Side-chain replacements in a minibinder against a DUF2480 family protein

The target was a DUF2480 family protein from Ornithobacterium rhinotracheale.

Target sequence: MTQIVNRVANSSLITIDLNYIFEKEISNQIINFDLKNFLKDGLILIEKDFREMLKNTNWEIYKNKYVHLYCSDEPILPGWAFLLVQCHLAPFSEFCGVGNKNDFNNAALQHYIKNMNLDDFSGKPIIIKGCGNMKINEQTYLSLIAKLQPVAKSLMYGEACSTVPLYKKK

Starting binder sequence: NKIEKLVDRIVKILKESGSYLTAAEYIEVLAEYIYKKLKKKGKSPKYIKRVIKKVRKKLEDVAEELRKREEEEEQ

In silico complex, binder last:
């Protein structure tokens, strides 16, 4: 059994639950990066000061983390602010995302899906579960289908006892 | 009013700690912020344009002041 998927009692059938994957593989690796700490007097970014503060930041703490970029106060930010932070994060972080919490969570899942090892799924019938506590958007499910369809024997949506067939390899 | 006080605080920061390029960039950054803020409060487009015009003028004057200062420092 792979450590990132739930297997049903039938050893050939694989079930993928994106809610479980997020909870197990991503949620504990999330770290926040709030730009409010870089604002001059809590209001605006002064480019020279911002660059110096970023140079002096301990980027190692973000190693292998899913980093949520935001600014918690009503920000008056130039368009490049988040982009510059991403440039510093790129050698360290696993993923960097913006938006509200739901936007971030879906983007993080899409990143995870992009980098999934497919060996355990090759030639297998796969059920993709569609319910859970997290609001997983359609784009994220489309990303999963795009990733799995080239290698799967079949794809189904739903629960083990109630599925909708999506794809079957000829 | 609150927007006028905010702009005055930003102008002070730019004069004390900013550069020509920072001030010039903030002309549009602050204009977009004010547009969104006043639109959310239900202000008319005509009123919003007048406020933004005044703010742009203020920041343009600050940017020009900083540009001249920086040229003098290069001499």
């Amino acid at each position: 059994m792979t450590q990132i998927v739930n297997r049903v009692a039938n050893s050939s059938l694989i079930t993928i639950d994106l809610n479980y994957i997020f909870e197990k593989e991503i949620s504990n690796q999330i770290i926040n990066f709030d730009l409010k700490n870089f604002l001059k007097d809590g209001l605006i970014l002064i480019e020279k000061d911002f660059r110096e503060m970023l140079k002096n930041t301990n980027w190692e703490i973000y190693k292998n983390k899913y980093v949520h970029l935001y600014c918690s106060d009503e920000p008056i930010l130039p368009g490049w602010a988040f982009l510059l932070v991403q440039c510093h994060l790129a050698p360290f972080s696993e993923f960097c995302g913006v938006g509200n919490k739901n936007d971030f969570n879906n983007a993080a899942l899409q990143h995870y899906i992009k980098n999934m090892n497919l060996d355990d799924f090759s030639g297998k019938p796969i059920i993709i579960k569609g319910c859970g506590n997290m609001k997983i958007n359609e784009q994220t499910y489309l990303s999963l289908i795009a990733k799995l369809q080239p290698v799967a024997k079949s794809l189904m949506y739903g629960e083990a006892c109630s599925t909708v067939p999506l794809y079957k390899k000829k | 009013n609150k927007i006028e006080k905010l702009v005055d605080r930003i102008v002070k920061i730019l004069k004390e700690s900013g550069s020509y390029l920072t001030a010039a960039e903030y002309i549009e950054v602050l204009a977009e912020y004010i547009y969104k803020k006043l639109k959310k409060k239900g202000k008319s487009p005509k009123y919003i344009k007048r406020v933004i015009k005044k703010v742009r003028k203020k920041l343009e004057d600050v940017a020009e002041e900083l540009r001249k200062r920086e040229e003098e420092e290069e001499q």

All structures and changes in affinity described here were computed, and none was measured in an experiment.

The first trial made the replacement Y26V in the binder's second helix. Y26 had rested against target I44, I76 and P78 and hydrogen-bonded to the backbone of L45 and I76. Predicted affinity fell sharply, and the starting sequence remained the working design. No reliable binding pose emerged, probably because valine can neither span this patch nor form side-chain hydrogen bonds.

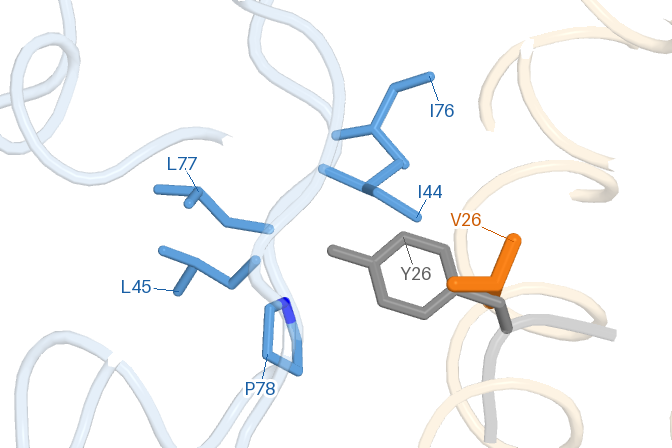
Y26V near target I44, L45, I76 and P78, with the old side chain in gray, the new one in orange and target residues in blue. Only one of the repeated predictions is pictured each time, with dashes for its possible hydrogen bonds; the text goes by what most predictions agree on, which may be fewer bonds.

Trial 2 combined L6M/R9I in the first helix, where both old residues touched target L43 and L6 also reached I76. Predicted affinity fell. M6 kept only I76, while I9 still met L43. Binder I10 gained contact with target L43, but binder I13 lost it, and binder T22 left target I46. The new shapes may have unsettled the packing around L43.

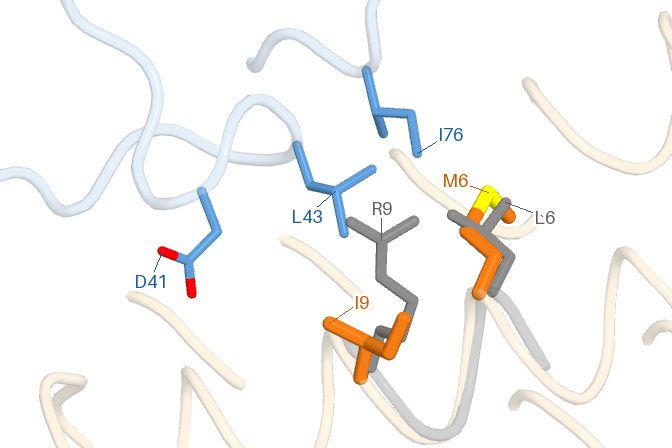
L6M/R9I beside target D41, L43 and I76.

Trial 3, I13F/Y26F, removed the tyrosine hydroxyl and enlarged I13, which lay against target K40, D41, L43 and I44. There was a large fall in predicted affinity, and the binder could not be placed with confidence. Lost hydrogen bonds at position 26, crowding at position 13, or both could have been responsible.

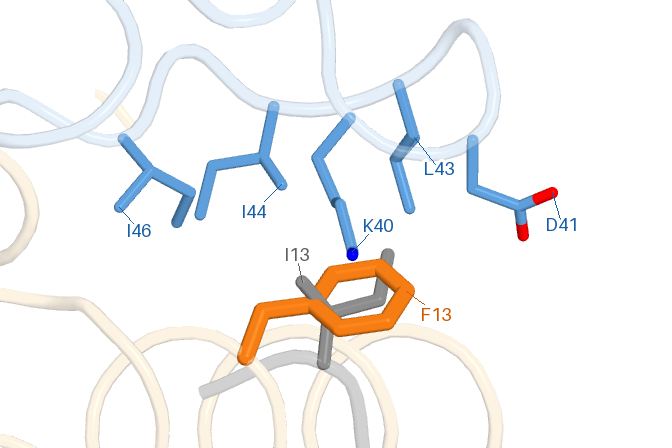
I13F among target K40, D41, L43, I44 and I46.

In trial 4, L14Q/Y26W changed two binder residues that shared contact with target I44. Predicted affinity dropped steeply, leaving no dependable model of the complex. Tryptophan probably could not reproduce tyrosine's hydrogen-bonding geometry, although the polar glutamine beside a hydrophobic target residue may also have contributed.

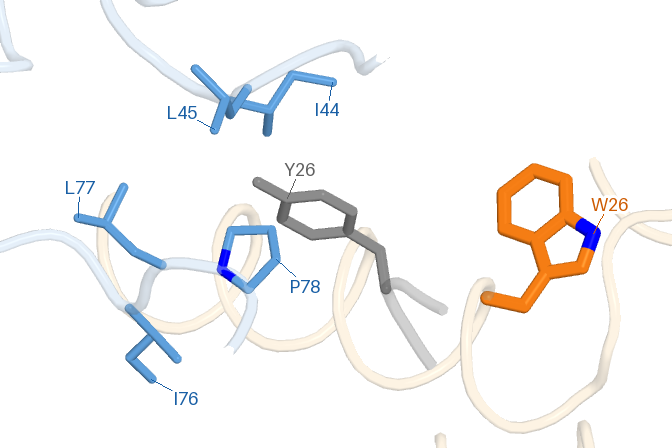
Y26W with target I44, L45, I76, L77 and P78.

Trial 5 tested I10W alone, at a first-helix position that leaned on target I44. Predicted affinity fell far below that of the working design. The pose became uncertain, suggesting that a space suited to isoleucine could not hold a bulky indole ring.

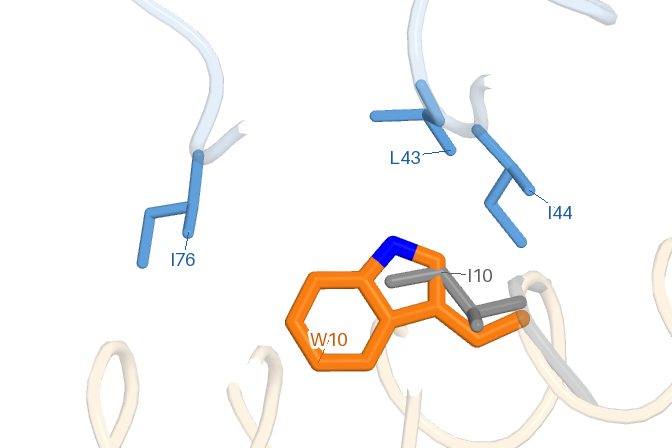
I10W next to target L43, I44 and I76.

Trial 6 introduced R9K/L30F. R9 had touched target L43, and L30, in the second helix, had touched target I76. The pair lowered predicted affinity. Both new residues kept those partners, but binder L6 lost I76. The larger phenylalanine may have displaced it, though an effect of the lysine could not be excluded.

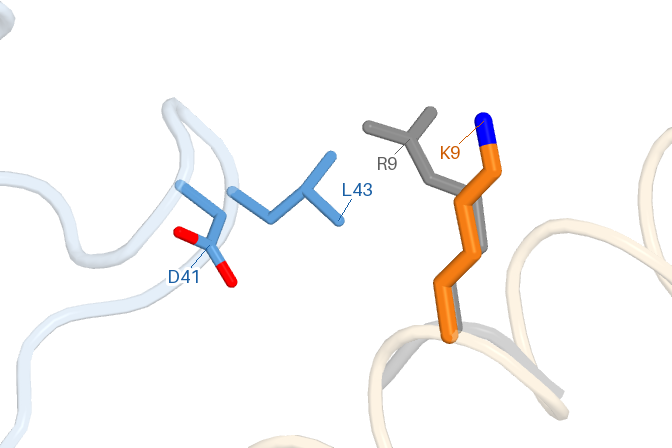
R9K alongside target D41 and L43.

Trial 7, Y26D, put a short acid in place of the ring that bridged target I44 and I76. Predicted affinity fell heavily, and no convincing pose was found. Burying a charge there would probably be costly. Like the other residues tried at this position, aspartate also lacks tyrosine's combination of a ring and a terminal hydroxyl.

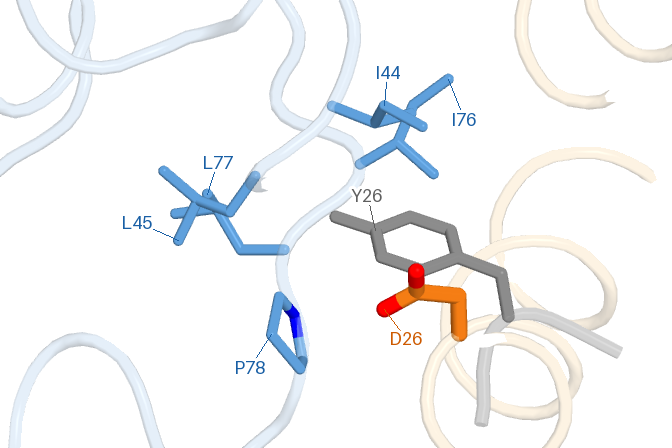
Y26D laid onto the working design's pose, with target I44, L45, I76 and P78.

Trial 8 made L14Y/G18Y. L14 had contacted target I44, while G18, in the loop after the first helix, only grazed target I46. The fall in predicted affinity was large, with no trustworthy pose. The rings may have crowded this end of the interface, or the loop may have needed glycine's flexibility.

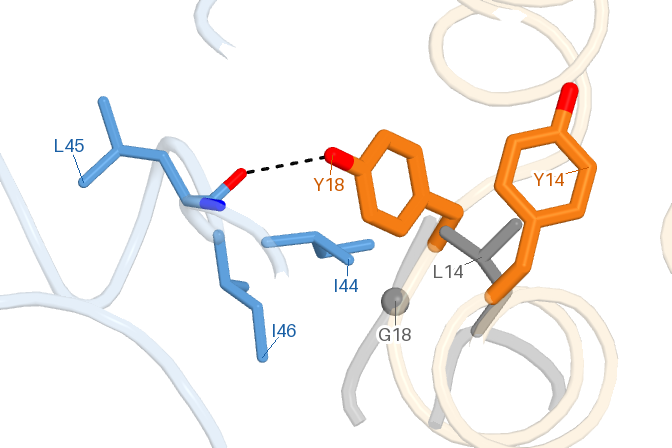
L14Y/G18Y near target I44, L45 and I46.

In trial 9, R9Y/L30H altered the binder's contacts with target L43 and I76, respectively. Predicted affinity fell sharply, and the binding arrangement was unresolved. A polar histidine may have been a poor partner for I76, but its effect could not be separated from that of the tyrosine.

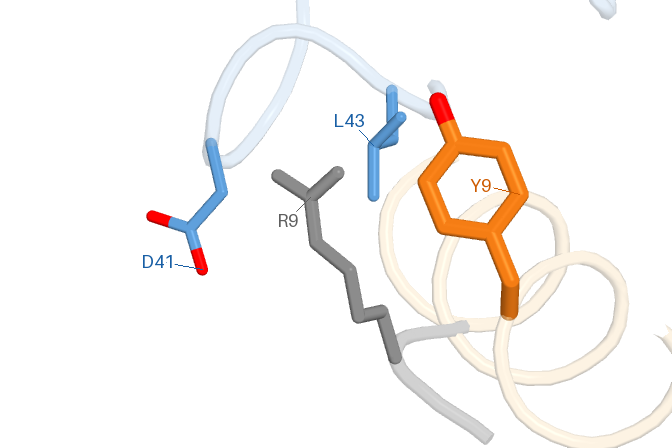
R9Y superimposed on the working design's pose, beside target D41 and L43.

Trial 10 used R9E to reverse the charge of a side chain lying against target L43. Predicted affinity fell. E9 still touched L43, while binder T22 lost target I46. Repulsion from nearby target D41 was a possible cause, but the contacts did not establish it, and keeping a positive charge had not protected R9K/L30F from a fall.

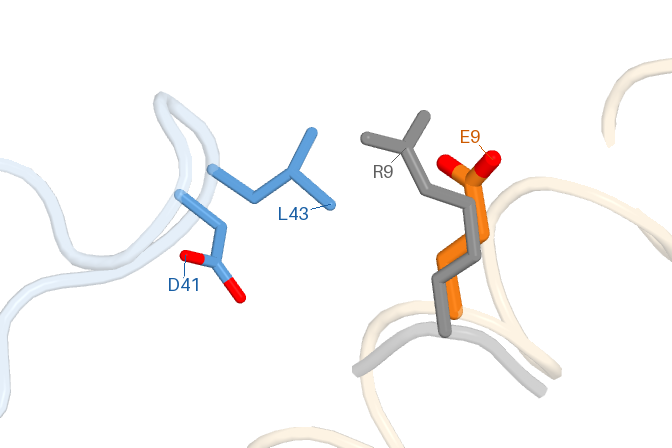
R9E with target D41 and L43.

Trial 11 made V29F/Y33H in the second helix. V29 had nestled against target I76, L77 and P78, and Y33 against I76. Predicted affinity dropped by a wide margin, and no reliable complex was obtained. Phenylalanine might have been too large for its site, or histidine might have covered I76 less well.

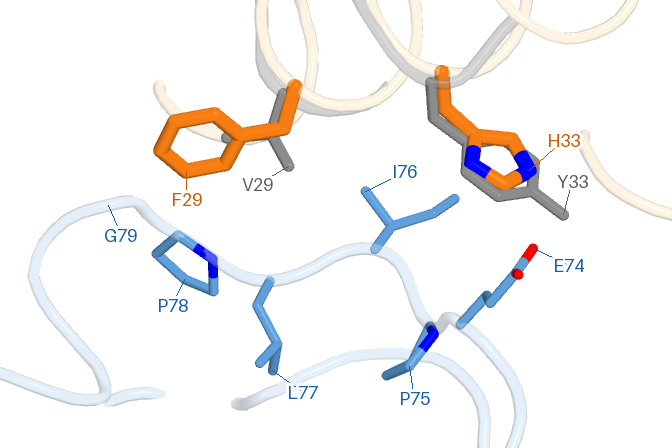
V29F/Y33H along the target loop from E74 to G79.

Trial 12 tried V29L/Y33H at the same positions facing target I76 to P78. Predicted affinity rose, and this variant became the working design. L29 contacted target L77 and P78, H33 kept I76, and binder I10 gained L43. Binder positions 6, 29 and 30 no longer met I76, and T22 loosened from I46, so the contacts alone did not explain the rise. Because trials 11 and 12 shared H33, their difference lay at position 29, where flexible leucine probably fitted better than a rigid ring. Neither replacement could take sole credit for the gain over the start.

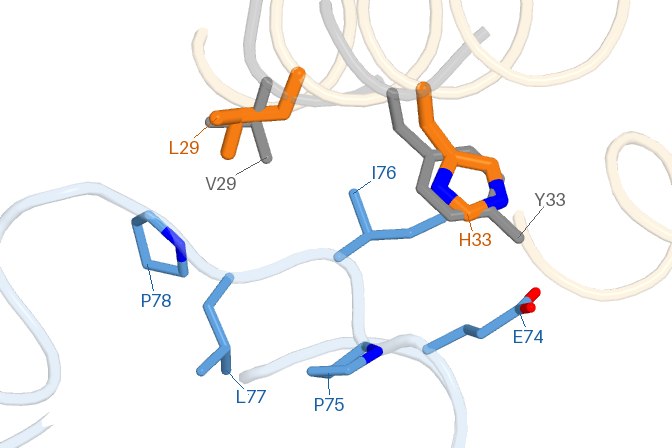
V29L/Y33H along the target loop from E74 to P78.

Trial 13 added L14W/S17Q to the new working design. L14 had rested on target I44, and S17, at the end of the first helix, had only brushed target K40 and I46. Predicted affinity fell steeply, and the binder had no well-defined placement. As with L14Y/G18Y, excess bulk near I44 was a plausible cause.

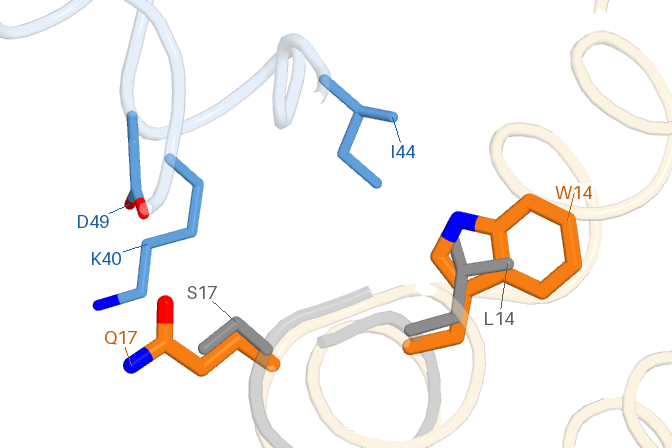
L14W/S17Q near target K40, I44 and D49.

Trial 14, L14F/G18S, changed the leucine on target I44 and the loop glycine skimming target I46. Predicted affinity went down. F14 held on to I44, but S18 found no lasting partner. Binder Y26 regained target P78, a contact that had slipped in the working design, and L29 picked up I76. Meanwhile binder I10 lost L43, and binder K37 lost its salt bridge to target E74. Either replacement may have nudged the helices into a poorer fit.

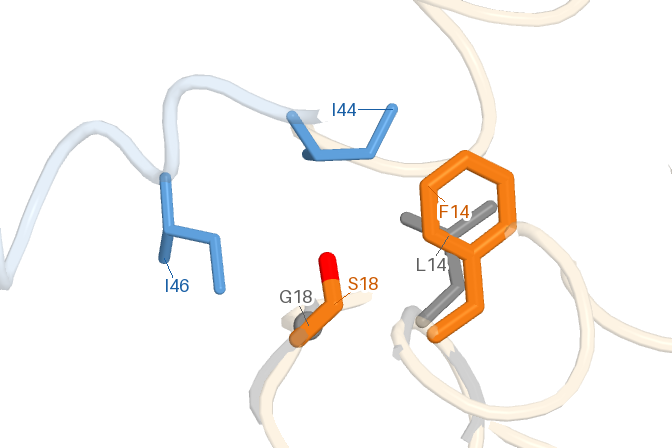
L14F/G18S beside target I44 and I46.

Trial 15 made T22D near the start of the second helix, where threonine had only marginal contact with target L45, I46 and E47. Predicted affinity rose, and D22 was carried into the working design. It settled against I46 and hydrogen-bonded to the backbone of E47, while binder S17 also gained I46. Aspartate is a good acceptor for a backbone NH, and these gains apparently outweighed both the nearby negative charge of E47 and the loss of the salt bridge between binder K37 and target E74.

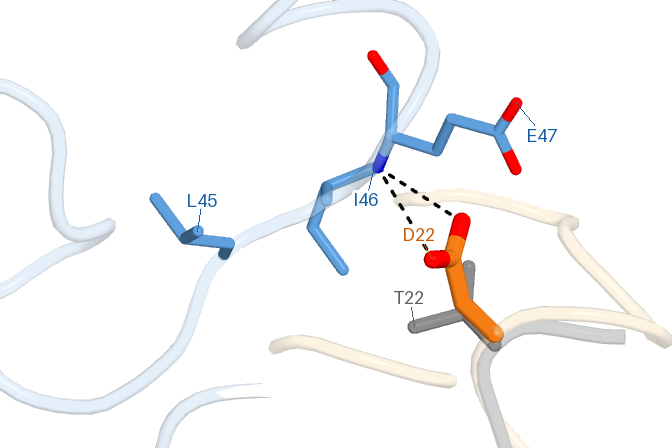
T22D next to target L45, I46 and E47.

Trial 16 combined L14Q/E25F. L14 had touched target I44, and E25, in the second helix, had both lain against target W80 and hydrogen-bonded to it. Predicted affinity fell greatly. Q14 still met I44 and binder Y26 gained P78, but F25 hardly reached W80. Losing the acceptor for the indole NH was a likely cause, although the polarity of Q14 may have added to the cost.

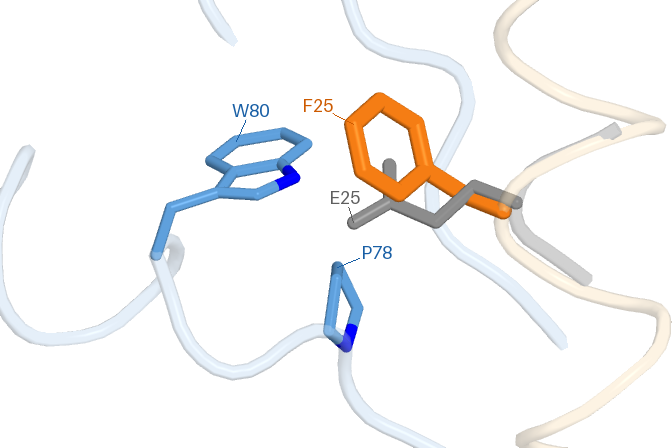
E25F with target P78 and W80.

The best design overall came from trial 15 and carried T22D/V29L/Y33H. Its predicted affinity was far above that of the start, and its interface was modeled with confidence.

Final binder sequence: NKIEKLVDRIVKILKESGSYLDAAEYIELLAEHIYKKLKKKGKSPKYIKRVIKKVRKKLEDVAEELRKREEEEEQ

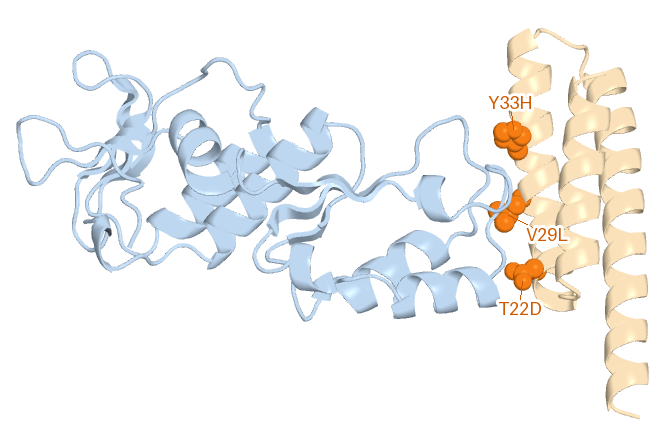
The whole final complex, with the target in pale blue, the binder in pale orange and the side chains that differ from the start as orange spheres.

The predictions favored a binder that covered the target's hydrophobic loop stretches, L43 to I46 and I76 to P78, while hydrogen-bonding to their backbone. Tyrosine at binder position 26 did both, and every variant without it fared much worse. On the first helix, the favored residues were aliphatic I10, I13 and L14 around target I44, arginine at position 9 against L43, and a small serine at position 17 beside I46. On the second helix, they were aspartate at position 22 for the backbone of target E47, glutamate at position 25 for W80, and the pair of L29 on L77 and P78 with H33 on E74 and I76.

The predictions disfavored tryptophan at binder position 10, glutamate at position 9 and phenylalanine at position 29. They also argued against new rings at positions 13, 14, 18, 25 and 30 and glutamine at position 14, though that evidence came only from paired replacements.